# Designing a minibinder for a Hahella Knr4/Smi1-like protein

The target is a Knr4/Smi1-like domain-containing protein from Hahella.

Target sequence: MIENFKKQLGENLKVLIKSGLIPGYSGIGAKELCKVEEYALGSLPYVYKEFLITCGKEPSRYFKEVSIDLYPDLLELKDVFDEANSEAKSPVTLESDVFLIGEYSGEQFWYFKMSDGNDPAVYFLSIWDNHTYKEDDHLSNFLLSISGVRT

Starting binder sequence: MPTPEEIERVNRALREAYARFLAAGRRPPFEPVEEDADGGPVFLDPDEDDPVRAVAAFARAVRYLRALGLL

A model of the two together, with the target as the first chain:
């Protein structure tokens, strides 16, 4: 449920702090959000926008380790992808509405489609294997899963 | 912190997935981080002392296995 996303994310972030996995969190402001939407060439899905406003500012080591990039590093993902893809044996053609949200080792990427609504599905892509699958039906569940840890 | 039993369970599932990718002639989308005493691949280091890396690697591995239908 989108309405519960913000509340549950906040609770997850508090646990991450209490567990020593992040030192704190901060969200992007209106100016940074504008830059992300200019980069995206469109309005961001509500769930992703809410995530960035809540905890999307200044890269976190924890989020980096779970392969999700925050502001401003997320703005580099397209260039990271294009570079890796140009070196791939079988380059991948992304649909025009793909928005990348994370990477691992320059070979694995996570994305949603801008046209999939306010809580879009999340896809995994391996450039090396040229393999894509839907990792989660809902970005909200995906983000709560990566921010939710056992204590 | 994942328990040693949880780490072993996830490592076993990852070894199975890894072997199936290789048998199919595909590159696995994950790589071992070291070898055990018998030369077998280890994907999650049970002696990892960095809690951020230990927790995040475990969470990423579980997420991956669930997406593959192996958990």
């Amino acid at each position: 449920m989108i309405e519960n996303f913000k509340k549950q994310l906040g609770e997850n972030l508090k646990v991450l702090i209490k567990s020593g996995l992040i030192p704190g969190y901060s969200g992007i402001g209106a100016k940074e959000l504008c830059k992300v939407e200019e980069y995206a060439l469109g309005s961001l899905p509500y769930v992703y926008k809410e995530f960035l406003i809540t905890c999307g500012k200044e890269p976190s080591r924890y989020f980096k380790e779970v392969s999700i990039d925050l502001y401003p590093d997320l703005l580099e993902l397209k260039d990271v992808f294009d570079e890796a893809n140009s070196e791939a044996k079988s380059p991948v053609t992304l649909e025009s509405d793909v928005f990348l949200i994370g990477e691992y080792s320059g070979e694995q990427f996570w994305y949603f489609k801008m046209s999939d609504g306010n809580d879009p599905a999340v896809y995994f892509l391996s450039i090396w294997d040229n393999h894509t699958y839907k990792e989660d039906d809902h970005l909200s569940n995906f983000l709560l899963s990566i921010s939710g840890v056992r204590t | 912190m994942p328990t040693p039993e949880e780490i072993e369970r996830v490592n076993r599932a990852l070894r199975e997935a890894y072997a199936r990718f290789l048998a199919a002639g595909r590159r696995p989308p994950f790589e071992p981080v070291e070898e055990d005493a018998d030369g077998g691949p280890v994907f999650l280091d049970p002696d990892e002392d960095d809690p951020v890396r230990a927790v995040a690697a475990f969470a990423r591995a579980v997420r991956y296995l669930r997406a593959l239908g192996l958990l």

All structures and outcomes here are computed predictions, plausible but not checked by measurement.

## Step 1: A59G

The starting design is the first template, the best design so far. In its second helix, Ala59 only grazes the target's Tyr62. How does A59G rate as a change to predicted binding?

Neutral, most likely, so the template stays. Gly59 has no stable contact, and the binder's Ala56 and Arg63 stop packing against the target's Tyr62 and Glu135, respectively. The methyl group at 59 seems to contribute little.

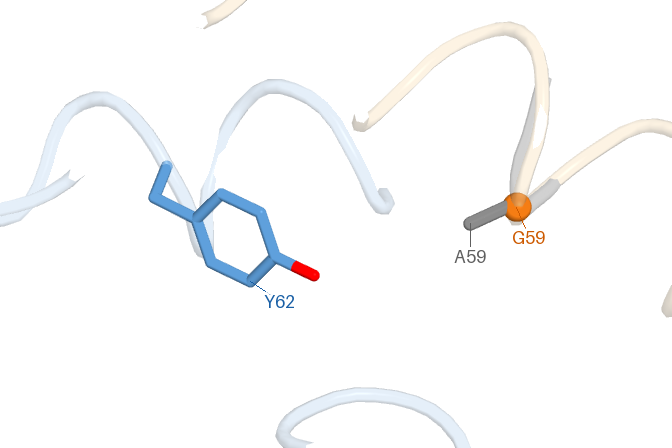
A59G beside the target's Tyr62, with the old side chain in gray, the new one in orange and target residues in blue. The close-ups each come from a single predicted structure, whose polar contacts are dashed; the text follows the consensus of the predictions, so the two can differ.

## Step 2: P29R

Pro29, in the binder's loop, rests on the target's Phe124 and forms a backbone hydrogen bond with Gln108. Is P29R predicted to make this a weaker binder?

No, the prediction is a stronger one, and it becomes the template. Arg29 keeps both contacts and adds a hydrogen bond to the target's Tyr133 and a salt bridge with Glu135. Contacts along the binder's second helix also shift, but the likely benefit is arginine's reach to polar partners that proline cannot engage.

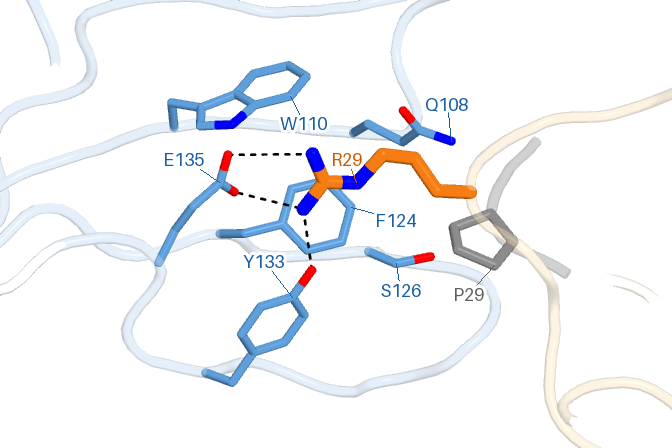
P29R with the target's Gln108, Phe124, Tyr133 and Glu135.

## Step 3: A56N

Ala56, in the binder's second helix, lies against the target's helical residues Tyr62 and Glu65. Would you expect A56N to push affinity up or down?

Down, and far down, in the prediction, so Ala56 stays. The variant cannot be placed reliably on the target, leaving no new contacts to describe. Asparagine is probably too large for a spot where two helices meet closely.

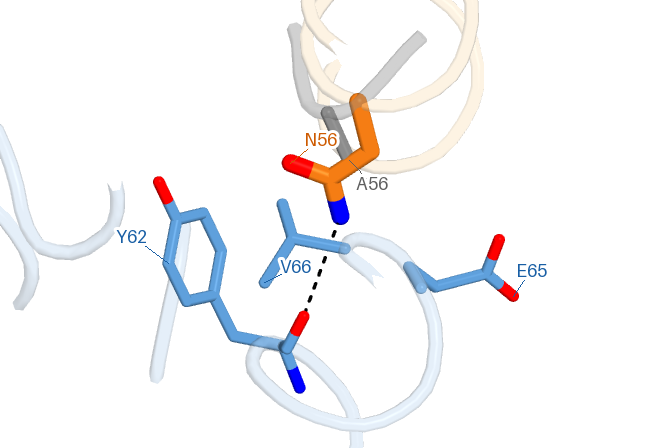
A56N with the target's Tyr62, Glu65 and Val66.

## Step 4: A67S

Ala67, late in the binder's second helix, has no lasting target contact in the current template. Does the A67S variant show enhanced predicted affinity?

Yes, the computed affinity is enhanced, and Ser67 joins the template. It brushes the target's Glu135, while the binder's Val55 gains packing against the target's Val149. A small hydroxyl-bearing side chain may suit the acidic neighbor, though so light a contact is not a full explanation.

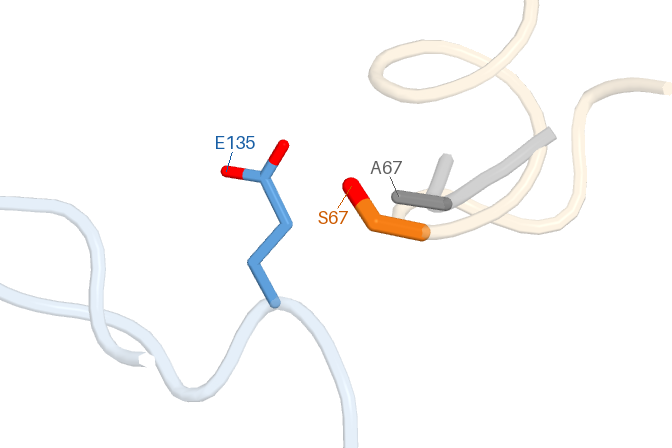
A67S beside the target's Glu135.

## Step 5: E6Q and F21D

In the binder's first helix, Glu6 forms a salt bridge with the target's Arg150, and Phe21 has no regular contact with the target. How do E6Q and F21D together rate for predicted binding?

Beneficial, most likely, and both are carried forward. Gln6 only skims the target's Arg150 and Thr151, and Asp21 stays out of contact. The binder's Ser67 settles against the target's Glu135, while the binder's Arg26 loses its salt bridge to Asp129 and hydrogen bond to His131. These contacts do not explain the gain, and neither replacement can be credited alone.

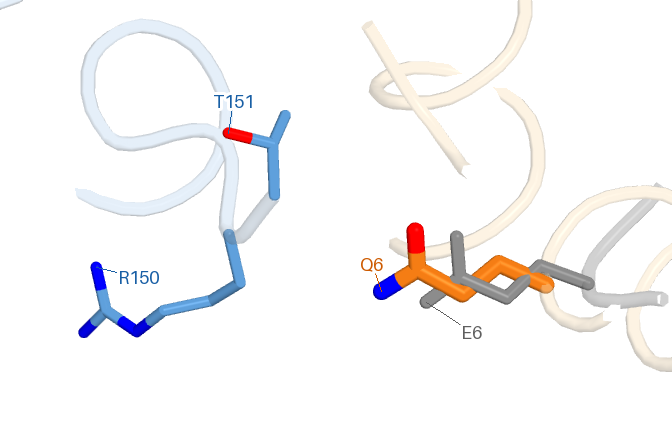
E6Q with the target's Arg150 and Thr151.

## Step 6: R27M

Arg27, in the binder's loop, forms a salt bridge with the target's Glu107, lies against Trp128 and makes a backbone hydrogen bond to Asp129. Does R27M weaken modelled binding?

Yes, modelled binding is weaker, and the template keeps Arg27. Met27 preserves the Trp128 and Asp129 contacts but has no charge to pair with Glu107. The missing salt bridge is the likely cost.

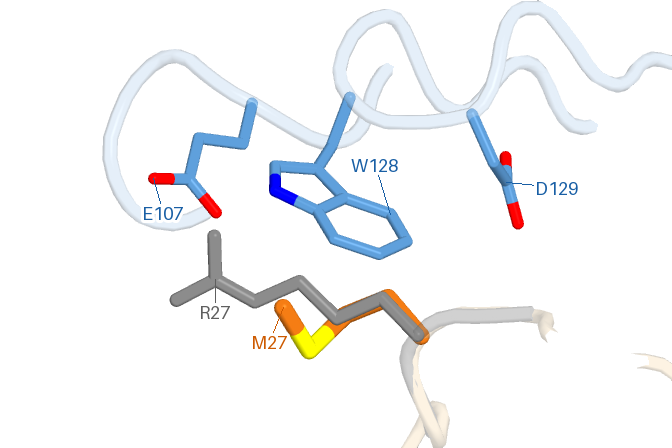
R27M with the target's Glu107, Trp128 and Asp129.

## Step 7: V52G

Val52, early in the binder's second helix, nestles among the target's Leu21, Arg61 and Tyr62. In your opinion, does V52G move predicted affinity up or down?

Sharply down, by the prediction, so the template is unchanged. Gly52 makes only faint contact with Leu21 and Tyr62, although the binder's Val55 now reaches Tyr62. Removing the side chain probably leaves a hydrophobic patch unfilled, and glycine may also loosen the helix.

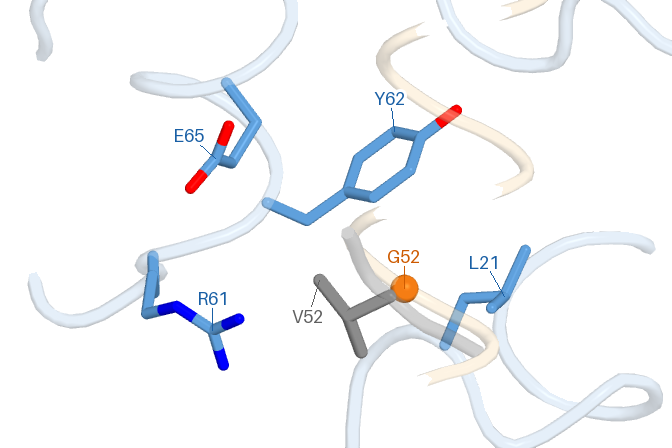
V52G with the target's Leu21, Arg61 and Tyr62.

## Step 8: S67R

The binder's Ser67 sits against the target's Glu135. Does the S67R variant have higher predicted affinity than the template?

No, its predicted affinity is diminished, and Ser67 stays. Arg67 hydrogen bonds to the backbone of the target's Lys134 and touches Glu135 without forming a salt bridge. The binder's Arg60 loses its hydrogen bond to the backbone of the target's Glu65. Since the binder's Arg29 and Arg63 already pair with Glu135, another arginine may crowd a site better suited to a small polar residue.

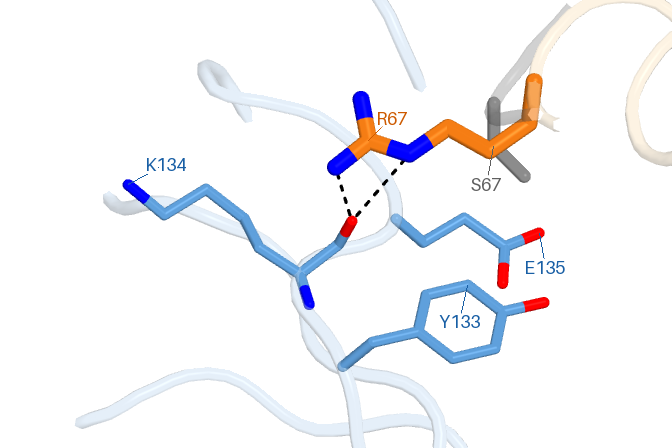
S67R with the target's Tyr133, Lys134 and Glu135.

## Step 9: P28Q and V52M

Pro28, in the binder's loop, grazes the target's Gln108, and the binder's Val52 fits against the target's Leu21, Arg61 and Tyr62. How would you rate P28Q plus V52M for predicted binding?

Very harmful, most likely, and neither is kept. Gln28 still only grazes Gln108, while Met52 holds Arg61 and Tyr62 but loses Leu21. New packing elsewhere, on the target's Trp110 and Glu65, does not compensate. Long, flexible methionine may fit less well than compact valine, but losing proline's rigidity in the loop could also be responsible.

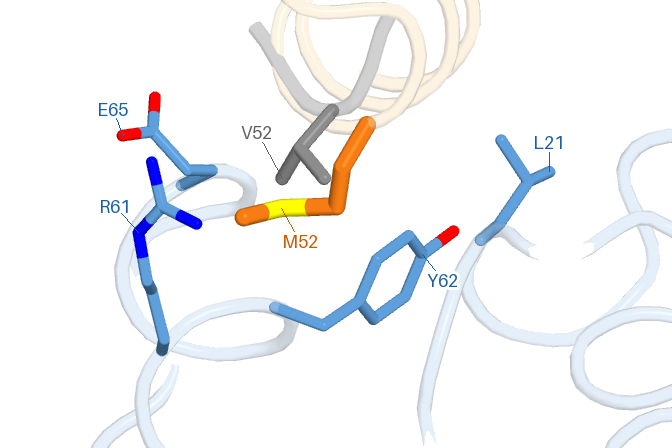
V52M with the target's Leu21, Arg61 and Tyr62.

## Step 10: Q6E and Y64W

The binder's Gln6 lightly touches the target's Arg150 and Thr151, and Tyr64, in the binder's second helix, just reaches the target's Tyr133. Are Q6E and Y64W together expected to make a weaker binder?

No, predicted binding is about unchanged, and the template stands. Glu6 rests on Thr151 without recovering its salt bridge, and Trp64 skims the target's Glu135. The target's Tyr133 gains contacts with the binder's Ser67 but loses its hydrogen bond from Arg29. The replacements may each matter little, or their effects may cancel.

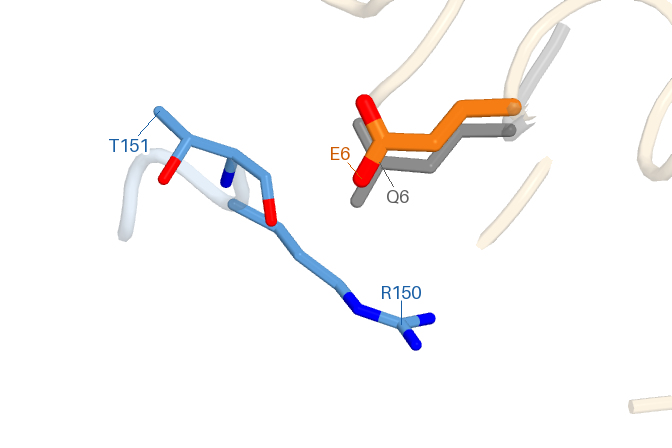
Q6E with the target's Arg150 and Thr151.

## Step 11: R29P

The binder's Arg29 lies on the target's Phe124, hydrogen bonds to Tyr133 and pairs with Glu135. Which way do you think R29P pushes computed affinity?

Computed affinity goes down, so Arg29 remains. Pro29 offers only a backbone hydrogen bond to the target's Gln108, and the binder's Arg60 lets go of the backbone of the target's Glu65. This mirrors step 2 and suggests that arginine's polar contacts still matter in the newer template.

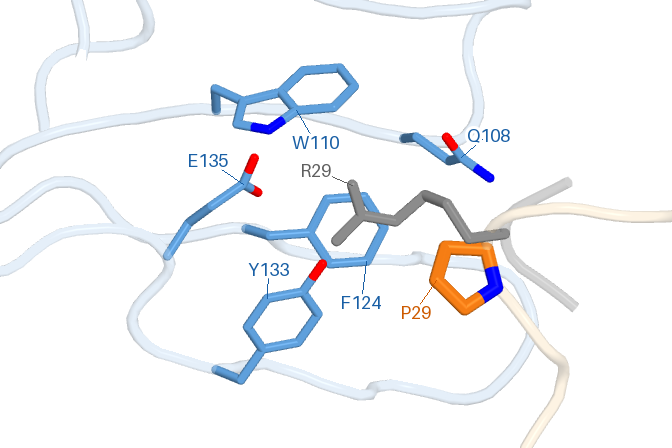
R29P with the target's Gln108, Phe124, Tyr133 and Glu135.

## Step 12: A56I

The binder's Ala56 tucks its methyl group against the target's Tyr62 and Glu65. Does the A56I variant show enhanced predicted affinity over the template?

No, predicted affinity is greatly diminished, and the replacement is dropped. No dependable bound arrangement emerges. Hydrophobic isoleucine fares as poorly as polar asparagine, which points to size as the problem.

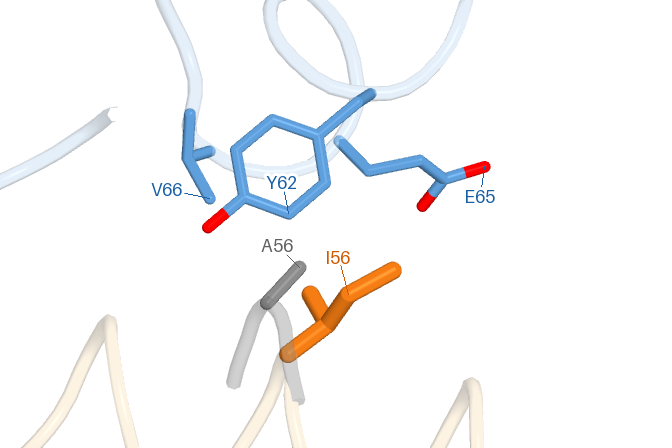
A56I with the target's Tyr62, Glu65 and Val66.

## Step 13: R26S

Arg26, in the binder's loop, leans on the target's Asp129 and His131. How does R26S rate as a modification to modelled binding?

Neutral, most likely, and the template retains Arg26. Ser26 hardly reaches Asp129, while the binder's Arg27 gains packing against the target's Glu107. Arg26 has lacked its salt bridge and hydrogen bond since step 5, so there is perhaps little left to lose.

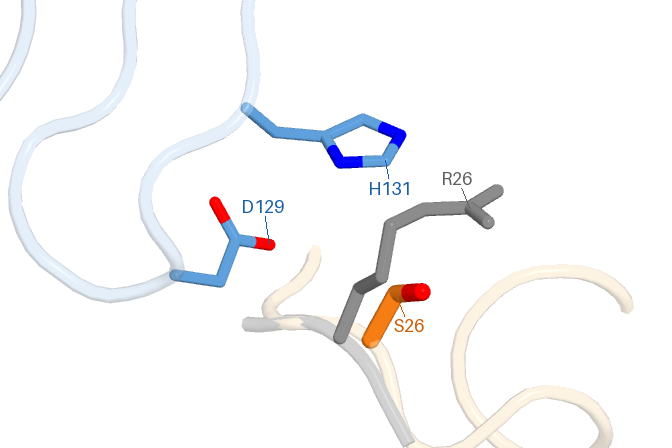
R26S with the target's Asp129 and His131.

## Step 14: R29L

The binder's Arg29 spans the target's strand residues Phe124, Tyr133 and Glu135. Does R29L make the design a weaker binder in the prediction?

Yes, it is predicted to be much weaker, and Arg29 stays. Leu29 packs against the target's Gln108 and Phe124 but cannot make the polar bonds to Tyr133 and Glu135. The binder's Arg60 again loses its hydrogen bond to the target's backbone. Hydrophobic packing alone seems insufficient here, though the contacts do not show why leucine does worse than proline.

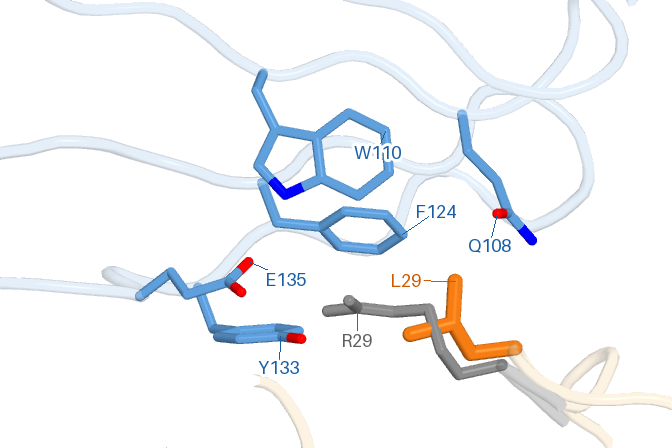
R29L with the target's Gln108, Phe124, Tyr133 and Glu135.

## Step 15: R63V

Arg63, in the binder's second helix, forms a salt bridge with the target's Glu135 and lies against Phe142 and Ile146. Would you say R63V sends predicted affinity up or down?

Up, according to the prediction, and Val63 enters the template. It gives up the salt bridge and packs against the target's Glu135, Phe142 and Ser145. A compact nonpolar side chain probably suits the surface around Phe142, and the salt bridge may be dispensable because the binder's Arg29 already pairs with Glu135.

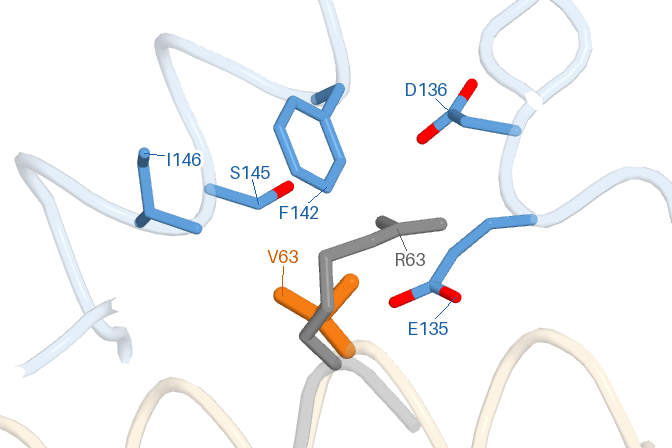
R63V with the target's Glu135, Phe142, Ser145 and Ile146.

## Step 16: A56Y

In the new template, the binder's Ala56 still sits against the target's Tyr62 and Glu65. Is the A56Y variant expected to show enhanced affinity?

No, its expected affinity is far lower, and Ala56 is kept. Tyr56 touches the target's Arg61, Tyr62 and Glu65 and hydrogen bonds to the backbone of Leu21. Other contacts appear further along the binder's helix, but its Asp50 loses a salt bridge with the target's Arg61, and its Val52 leaves the target's Leu21. The ring probably wedges this end of the helix out of place, consistent with the other enlargements at 56.

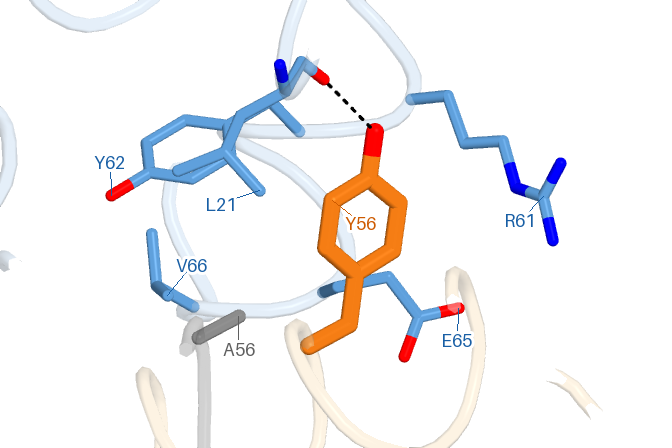
A56Y with the target's Leu21, Arg61, Tyr62 and Glu65.

## The best design

The template from step 15 is the best overall. It carries E6Q, F21D, P29R, R63V and A67S, has a confidently modelled interface, and is predicted to bind far better than the starting design.

Final sequence: MPTPEQIERVNRALREAYARDLAAGRRPRFEPVEEDADGGPVFLDPDEDDPVRAVAAFARAVVYLRSLGLL

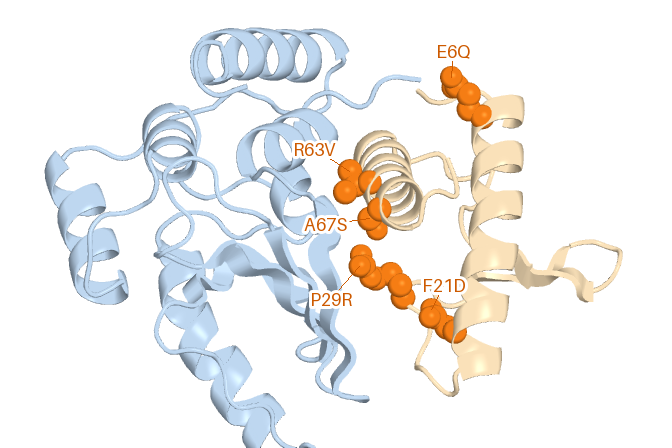
The whole final complex, with the target in pale blue, the binder in pale orange and the side chains that differ from the start as orange spheres.

## What this target wants from a binder

In the binder's loop, the predictions favor arginines that reach acidic residues on the target's strands. Arg27 pairs with the target's Glu107 while resting on Trp128, and Arg29 pairs with the target's Glu135 while engaging Phe124 and Tyr133.

Along the binder's second helix, they favor compact side chains: valine at 52 against the target's Leu21, Arg61 and Tyr62, alanine at 56 against Tyr62 and Glu65, valine at 63 beside Phe142, and serine at 67 next to Glu135. Binder positions 26 and 59 appear to tolerate smaller residues, while Gln6 and Asp21 are supported only as a pair.

The predictions argue against enlarging the binder's Ala56, stripping the side chain from Val52, making Arg27 or Arg29 nonpolar, or bringing extra arginines toward the target's Glu135 from binder positions 63 and 67.